# Substitutions in an antibody Fv against an acyl carrier protein

The most distinctive residue of this site was the serine of an Asp-Ser-Leu motif, where acyl carrier proteins typically bear their phosphopantetheine arm. The target was an acyl carrier protein from an unclassified Streptomyces, possibly one domain of a longer chain. All structures and binding outcomes here came from computation, not experiment.

Target: MTAQTAIDELIGRFARNSGRGTAPTEFADSEALVADLGFDSLDLVEFLAQIEEAWGFTIPDEDFTLDTFATVGAVRTYINARI

Starting Fv: VH: DVQLQESGPSLVKPSQTLSLTCSVTGDSITLNSGSWIRKFPGNRLEYMGYVYYNGFTLYNPSLKSRISITRDTSKNQYYLDLNSVTTEDTATYYCANSRLDYWGQGTLVTVSA VL: DIVLTQSPATLSVTPGNSVSLSCRASQSIGEFLHWYQQKSHESPRLLIKFASERISGIPSRFSGSGSGTDFTLSINSVETEDFGMYFCQQNKDFPLTFGGGTKLEIK

The two are predicted to dock like this:
Amino acid sequence: MTAQTAIDELIGRFARNSGRGTAPTEFADSEALVADLGFDSLDLVEFLAQIEEAWGFTIPDEDFTLDTFATVGAVRTYINARI
Amino acid sequence: DVQLQESGPSLVKPSQTLSLTCSVTGDSITLNSGSWIRKFPGNRLEYMGYVYYNGFTLYNPSLKSRISITRDTSKNQYYLDLNSVTTEDTATYYCANSRLDYWGQGTLVTVSA
Amino acid sequence: DIVLTQSPATLSVTPGNSVSLSCRASQSIGEFLHWYQQKSHESPRLLIKFASERISGIPSRFSGSGSGTDFTLSINSVETEDFGMYFCQQNKDFPLTFGGGTKLEIK
Repeated sequence: MTAQTAIDELIGRFARNSGRGTAPTEFADSEALVADLGFDSLDLVEFLAQIEEAWGFTIPDEDFTLDTFATVGAVRTYINARI
Repeated sequence: DVQLQESGPSLVKPSQTLSLTCSVTGDSITLNSGSWIRKFPGNRLEYMGYVYYNGFTLYNPSLKSRISITRDTSKNQYYLDLNSVTTEDTATYYCANSRLDYWGQGTLVTVSA
Repeated sequence: DIVLTQSPATLSVTPGNSVSLSCRASQSIGEFLHWYQQKSHESPRLLIKFASERISGIPSRFSGSGSGTDFTLSINSVETEDFGMYFCQQNKDFPLTFGGGTKLEIK
């Protein structure tokens, strides 16, 4: 399983959209976690906690923001820079 | 159906630690999250924090280092510890799931000398 | 913290009439606003999630609308079992916060 495949599967566990129907299994870098995938504030926290568990690094409190993790692309970049 | 039930002392003295238990029936907490909320006299609700299924916690900054939320999956329970209480901590305390769909019935805790 | 301001604080209504309850956020929260009912001696009950999505089992006389900062809970043809407290709650940002509540009481 590639790192991107593992990242996408994790995003898929949290992705939802009141108007999208089913959660997708592939994501474009431009998709916004909140606006496109329906993440709420606890979804973000739980998602980041699962990232720490899955890849074994710690996300500093200052990075626990929607600015840092605004899009799927930002998530992929953040993880890949640290693995 | 999932049910939550708070338990613990109804009276706590100032400066002590308030300790409450949330007992969950109808589902295992192993893959679930638990939240604590309190309602002050005068109907003000305050979200206190939660514990995620892998043990990660997130707390309201207003409670800072006074709060600890833990769990014991073998007992299917969540716990709340609130240190150094004052009379302003008098409230009805609720446990709930992380998204606040399901709430316990609440337990009134009075902090008084 | 995002402040939710509910108005009015108390709303007196004769059963059969319709009412609207207001919730205003101190900053935009999109549609991440939820409505709860709490009757005396009961725990809060979720009515509406994401501003307008009625929870299964909630009577159709309850409806929600709004986005951004201004939100409304409407109750068409209030019934006697509807009296109690109503709270709005946001989960756009942590910590989750609640409005101060609107008491719906019989006129």

Heavy- and light-chain residues are marked H: and L:, and target residues have no prefix. Numbering runs sequentially along each chain. Each design was built on and compared with the current lead, initially the starting Fv.

## Design 1: H:Tyr52 to Phe

Changing H:Tyr52 to Phe in CDR-H2 was predicted to impair binding severely. The tyrosine had rested against Glu46, Ala49 and Gln50 and hydrogen-bonded to Gln50. Losing its hydroxyl may have mattered in this setting, but the variant could not be placed reliably on the target.

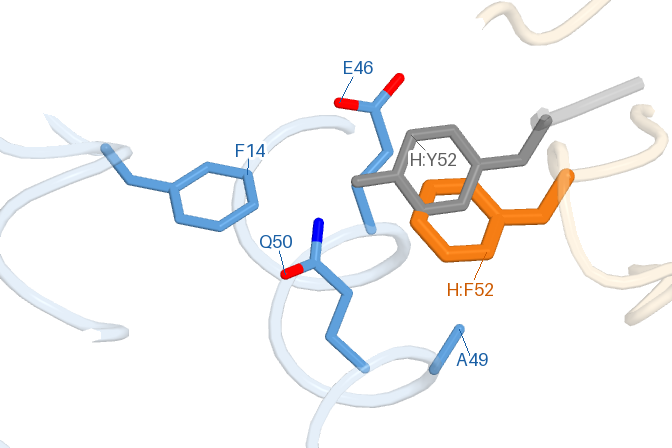
H:Tyr52 to Phe near Glu46, Ala49 and Gln50, with the old side chain gray, the new one orange and target residues blue. Dashes in these pictures mark polar contacts in a single prediction; some don't hold up in repeat predictions, and the text doesn't count them.

## Design 2: H:Asn54 to Ser

H:Asn54 to Ser, also in CDR-H2, brought a large predicted loss of binding and an uncertain pose. The asparagine had only grazed Ala49 and Glu53, so its contacts did not explain the result.

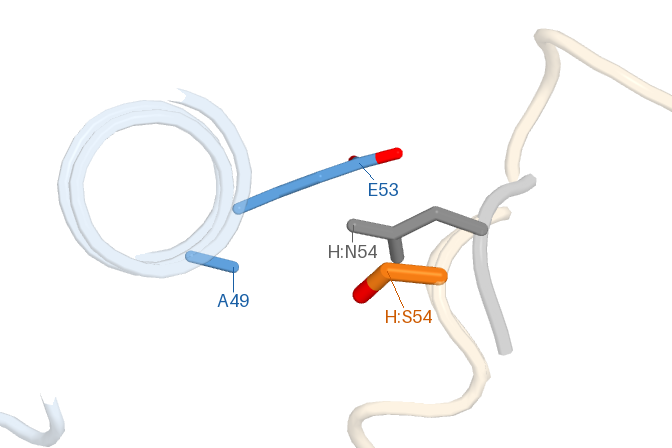
H:Asn54 to Ser beside Ala49 and Glu53.

## Design 3: H:Tyr52 to Arg

H:Tyr52 to Arg was predicted to impair binding greatly. Arginine might have paired with Glu46, but no dependable pose emerged. A flexible, charged chain was perhaps a poor substitute for the ring against this helix.

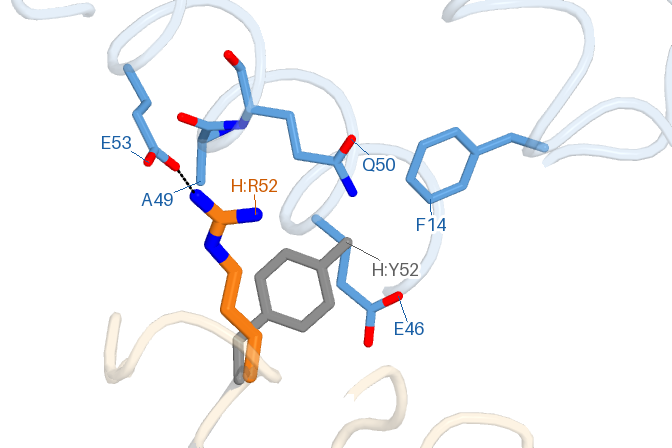
H:Tyr52 to Arg near Glu46, Ala49, Gln50 and Glu53.

## Design 4: L:Phe94 to Ser

With L:Phe94 changed to Ser in CDR-L3, predicted binding fell sharply and the pose became unreliable. The ring had lain against Leu42, which a small polar side chain probably could not cover.

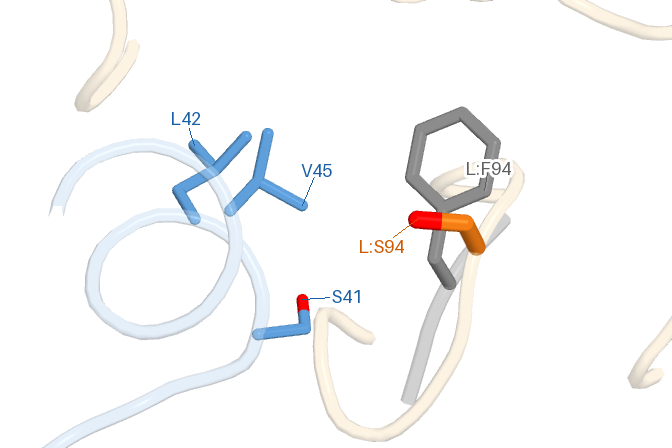
L:Phe94 to Ser beside Ser41, Leu42 and Val45.

## Design 5: H:Leu58 to Ile and L:Phe94 to His

Together, H:Leu58 to Ile and L:Phe94 to His were predicted to impair binding. The original residues had contacted Val45 and Leu42, respectively. Altered branching or a more polar ring could have disturbed this hydrophobic patch, but the new contacts were uncertain.

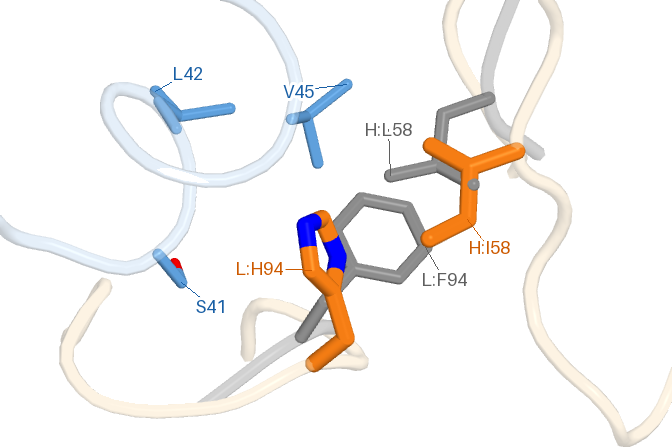
H:Leu58 to Ile and L:Phe94 to His around Ser41, Leu42 and Val45.

## Design 6: H:Tyr52 to Thr and H:Phe56 to Tyr

Predicted binding weakened with H:Tyr52 to Thr and H:Phe56 to Tyr. One substitution removed the ring beside Glu46, and the other added a hydroxyl to a ring touching Val45, Ala49 and Phe64. The pose was unresolved, and either could have been responsible.

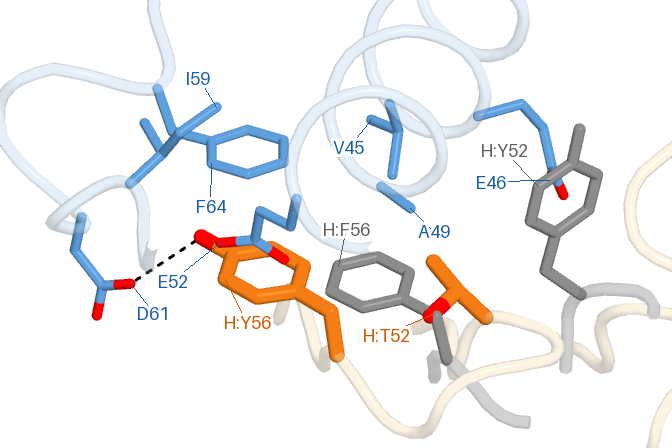
H:Tyr52 to Thr and H:Phe56 to Tyr near Val45, Glu46, Ala49 and Phe64.

## Design 7: H:Asn54 to His and H:Phe56 to Gln

Pairing H:Asn54 to His with H:Phe56 to Gln was predicted to impair binding badly, and gave no trustworthy pose. Glutamine may have sacrificed the ring's nonpolar contacts without compensation, although the peripheral H:54 could also have contributed.

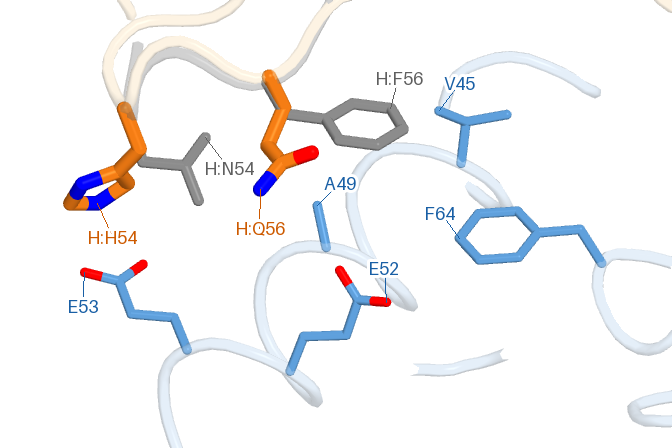
H:Asn54 to His and H:Phe56 to Gln, overlaid on the earlier pose near Val45, Ala49, Glu53 and Phe64.

## Design 8: H:Tyr52 to Asn

A steep drop in predicted binding followed H:Tyr52 to Asn. Asparagine can form hydrogen bonds, but was probably too short to reproduce the tyrosine's contacts with Glu46, Ala49 and Gln50. Its placement remained uncertain.

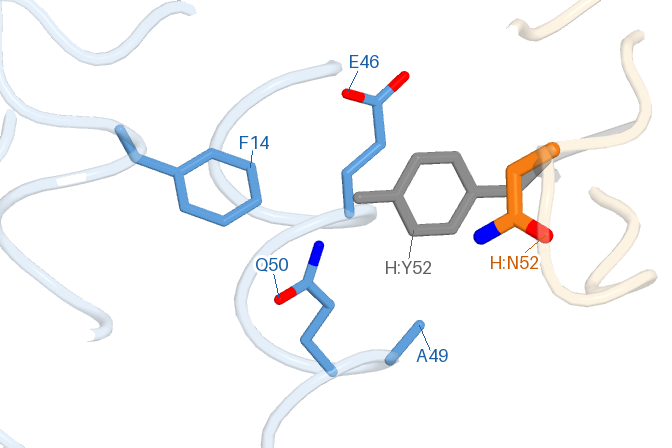
H:Tyr52 to Asn, overlaid on the earlier pose beside Glu46, Ala49 and Gln50.

## Design 9: L:Asn91 to Arg

L:Asn91 to Arg in CDR-L3 was predicted to impair binding heavily. The asparagine had hydrogen-bonded to Asp40 and, through backbone contacts, to Ser41. Arginine's charge suited Asp40, but its bulk may not have fitted, and no reliable pose was found.

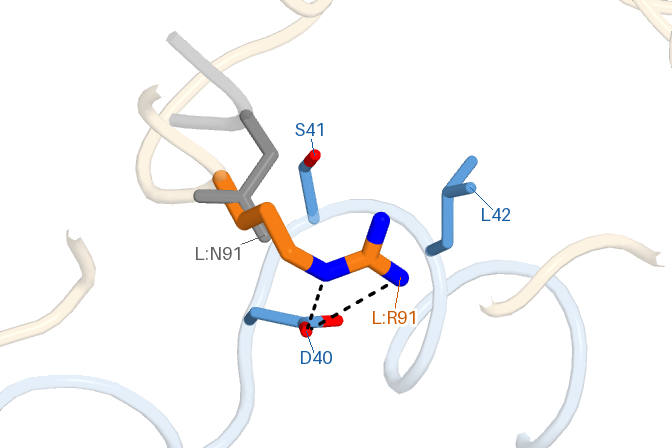
L:Asn91 to Arg beside Asp40, Ser41 and Leu42.

## Design 10: L:Asn91 to Thr

L:Asn91 to Thr was predicted to improve binding greatly, and this design became the current lead. Threonine kept the hydrogen bonds to Asp40 and Ser41 and added packing against Leu42. Its hydroxyl and methyl groups plausibly suited adjoining polar and nonpolar surfaces. Elsewhere, H:Tyr50 lost contact with Leu42 and Glu46, and H:Tyr52 with Gln50.

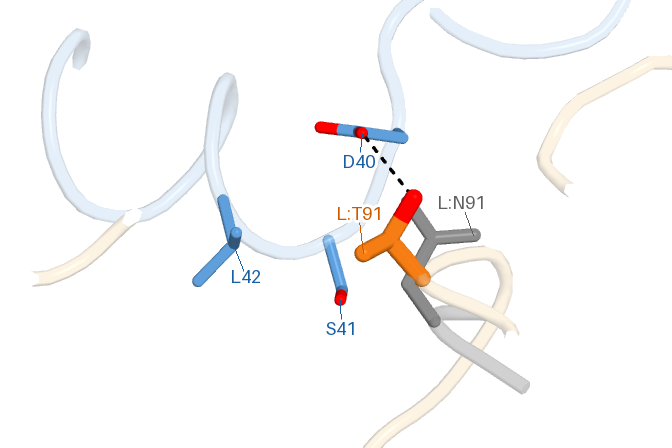
L:Asn91 to Thr next to Asp40, Ser41 and Leu42.

## Design 11: H:Tyr52 to Phe and H:Tyr53 to Asn

H:Tyr52 to Phe with H:Tyr53 to Asn left predicted binding about the same, so neither was kept. In the current lead, H:Tyr52 hydrogen-bonded to the Glu46 backbone. Phenylalanine lost that bond but still lay against Glu46 and Ala49, while H:53 remained marginal. The contrast with Design 1 suggested that the hydroxyl's value depended on the surrounding sequence.

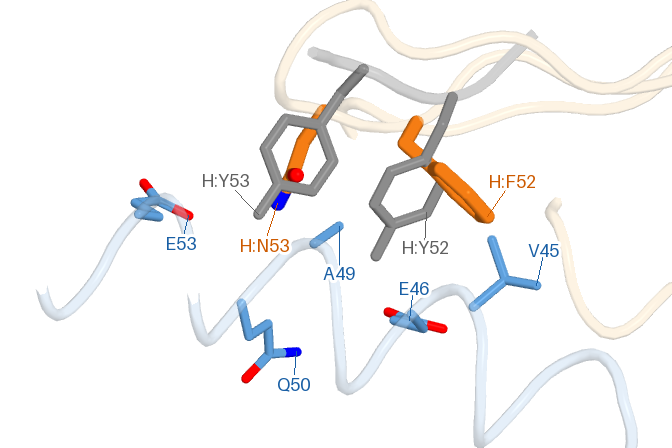
H:Tyr52 to Phe and H:Tyr53 to Asn near Glu46, Ala49, Gln50 and Glu53.

## Design 12: H:Tyr52 to His and L:Thr91 to Ser

Combining H:Tyr52 to His and L:Thr91 to Ser made little difference to predicted binding, and the current lead stood. Histidine hydrogen-bonded to Glu46 and retained the tyrosine's packing. Serine preserved the bonds to Asp40 and Ser41 but, lacking a methyl group, lost Leu42. Opposing effects could have cancelled.

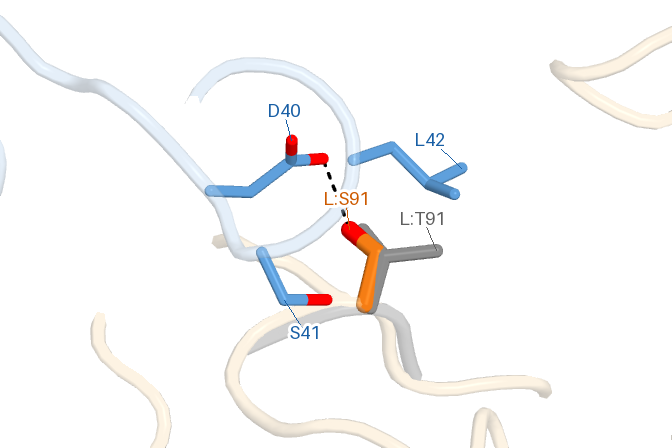
L:Thr91 to Ser beside Asp40, Ser41 and Leu42.

## Design 13: H:Tyr52 to Trp and L:Leu96 to Thr

H:Tyr52 to Trp plus L:Leu96 to Thr was predicted to impair binding. Tryptophan reached Gln50 and exchanged the Glu46 backbone bond for one to Glu53. In CDR-L3, threonine only brushed Leu42, where leucine had packed. That thinner cover was a plausible cause, though it was not tested alone.

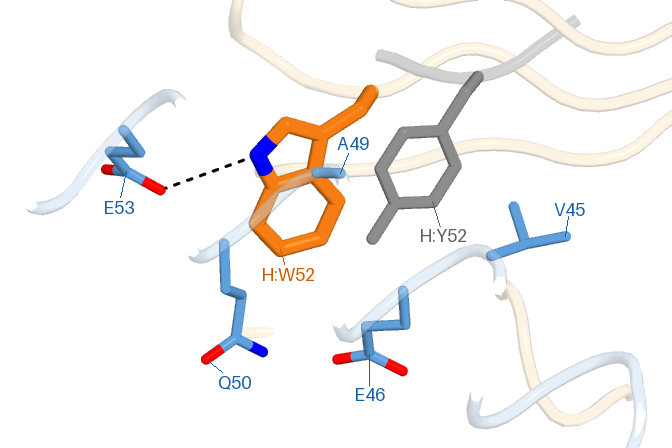
H:Tyr52 to Trp near Glu46, Ala49, Gln50 and Glu53.

## Design 14: H:Tyr50 to Arg and H:Arg99 to Ala

Predicted binding suffered greatly from H:Tyr50 to Arg with H:Arg99 to Ala, and the pose was uncertain. H:Tyr50 had contacted Val45. H:Arg99, in CDR-H3, had touched Leu42 and formed salt bridges with Asp40 and Asp43, despite the like charge of nearby Arg16. Removing those bridges and putting a charge beside Val45 could both have hurt.

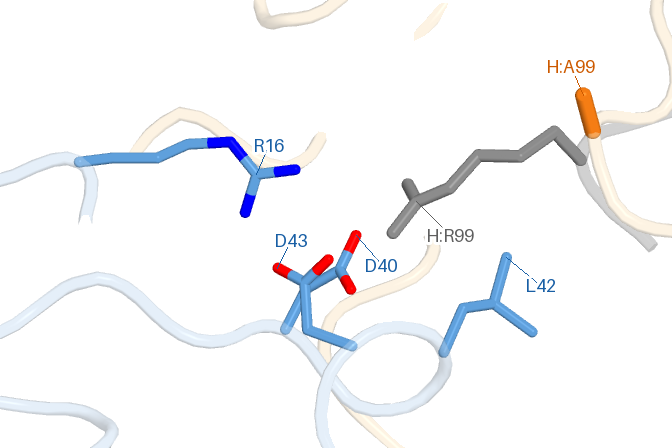
H:Arg99 to Ala, overlaid on the earlier pose near Arg16, Asp40, Leu42 and Asp43.

## Design 15: H:Tyr52 to His and H:Phe56 to Arg

H:Tyr52 to His with H:Phe56 to Arg was predicted to improve binding, and both were carried forward. Arginine gave up Val45 but kept Phe64, formed salt bridges with Glu52 and Asp61, and hydrogen-bonded to the Ile59 backbone. H:His52 touched Ala49 and hydrogen-bonded to Glu46, which also gained a bond from H:Tyr53. Better matching of this acidic surface likely helped, though neither substitution was isolated.

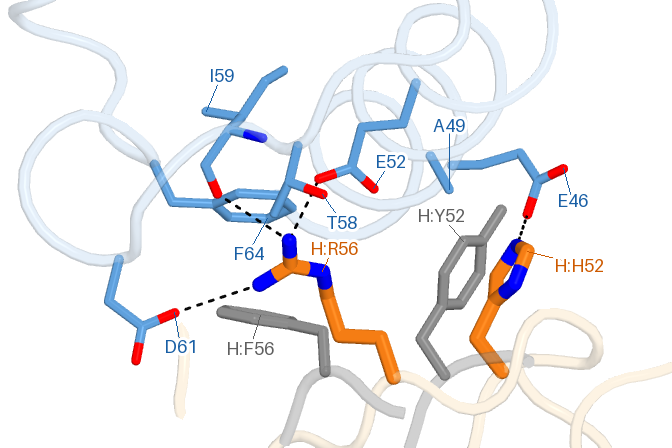
H:Tyr52 to His and H:Phe56 to Arg among Glu46, Glu52, Ile59, Asp61 and Phe64.

## Design 16: H:Leu100 to Phe and L:Gly30 to Tyr

With H:Leu100 to Phe and L:Gly30 to Tyr, predicted binding was essentially unchanged, and the pair was set aside. Neither original residue had touched the target consistently. The CDR-H3 phenylalanine skimmed Leu42 and the CDR-L1 tyrosine settled against Val34 and Ala35, so added contact did not guarantee a gain.

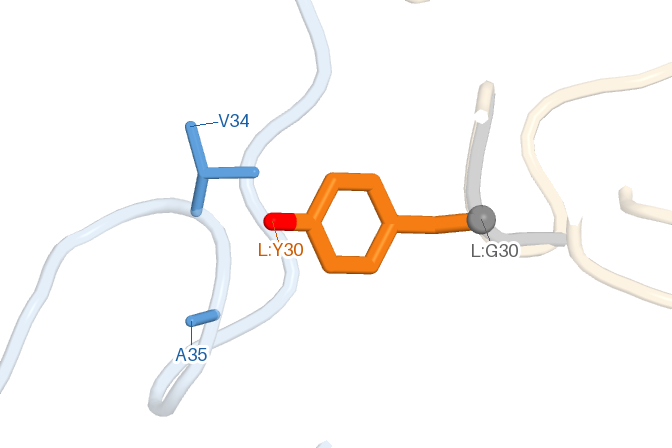
L:Gly30 to Tyr beside Val34 and Ala35.

## Design 17: H:Leu58 to Trp, L:Gly30 to Tyr and L:Lys92 to Leu

The combination of H:Leu58 to Trp, L:Gly30 to Tyr and L:Lys92 to Leu was predicted to improve binding, and all three were kept. L:Tyr30 again covered Val34 and Ala35. L:Leu92 lightly touched Val34 and Ser41, as the lysine had, and also Leu66. H:Trp58 lost the leucine's contact with Val45 and had no steady partner, while L:Phe94 gained Ser41 and Val45. Broader nonpolar coverage by the light chain may explain the gain, but no single substitution could be credited.

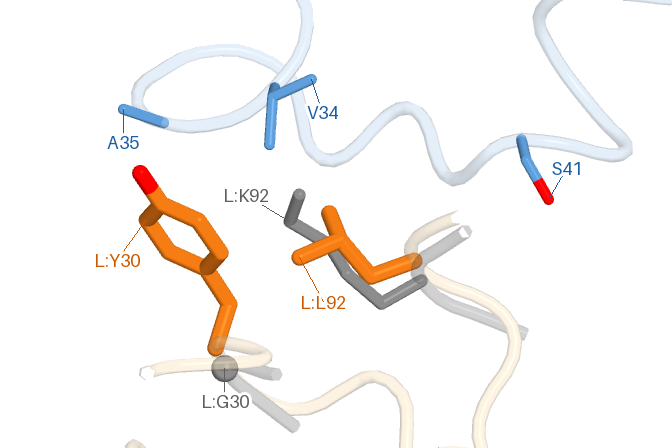
L:Gly30 to Tyr and L:Lys92 to Leu near Val34, Ala35 and Ser41.

## What this target wants from a binder

Design 17 was the best overall, with a confidently modelled interface and far better predicted binding than the start. It carried H:His52, H:Arg56, H:Trp58, L:Tyr30, L:Thr91 and L:Leu92.

Final Fv: VH: DVQLQESGPSLVKPSQTLSLTCSVTGDSITLNSGSWIRKFPGNRLEYMGYVHYNGRTWYNPSLKSRISITRDTSKNQYYLDLNSVTTEDTATYYCANSRLDYWGQGTLVTVSA VL: DIVLTQSPATLSVTPGNSVSLSCRASQSIYEFLHWYQQKSHESPRLLIKFASERISGIPSRFSGSGSGTDFTLSINSVETEDFGMYFCQQTLDFPLTFGGGTKLEIK

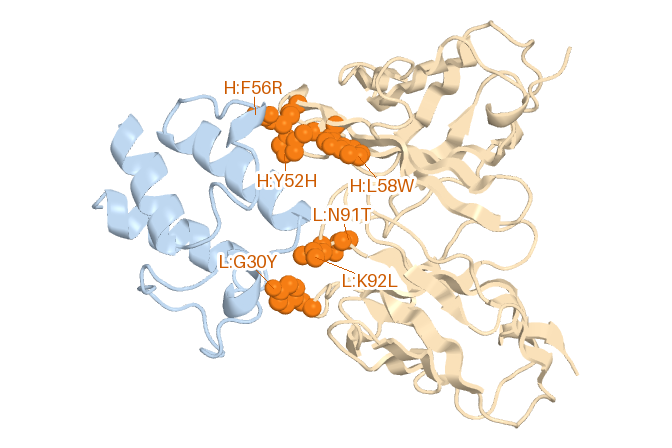
The final complex, with the target pale blue, the binder pale orange and side chains that differ from the start as orange spheres.

The predictions favored a small hydroxyl-bearing residue at L:91, with threonine bonding to Asp40 and Ser41 while touching Leu42. They also favored hydrophobic cover for Leu42 and Val45, supplied by L:Phe94, L:Leu96 and H:Tyr50. Aromatic rings at L:30 and L:32 covered the surface around Val34.

Around this core, the favored designs placed positive charge against acidic pairs: H:Arg99 at Asp40 and Asp43, and H:Arg56 at Glu52 and Asp61. They kept a ring at H:52, finally a histidine bonded to Glu46.

The predictions argued against arginine at L:91 or H:52, a short side chain at H:52, and serine at L:94 or H:54. Less certainly, because the evidence came from paired substitutions, they discouraged a polar residue at L:96 and the loss of H:Tyr50 or H:Arg99.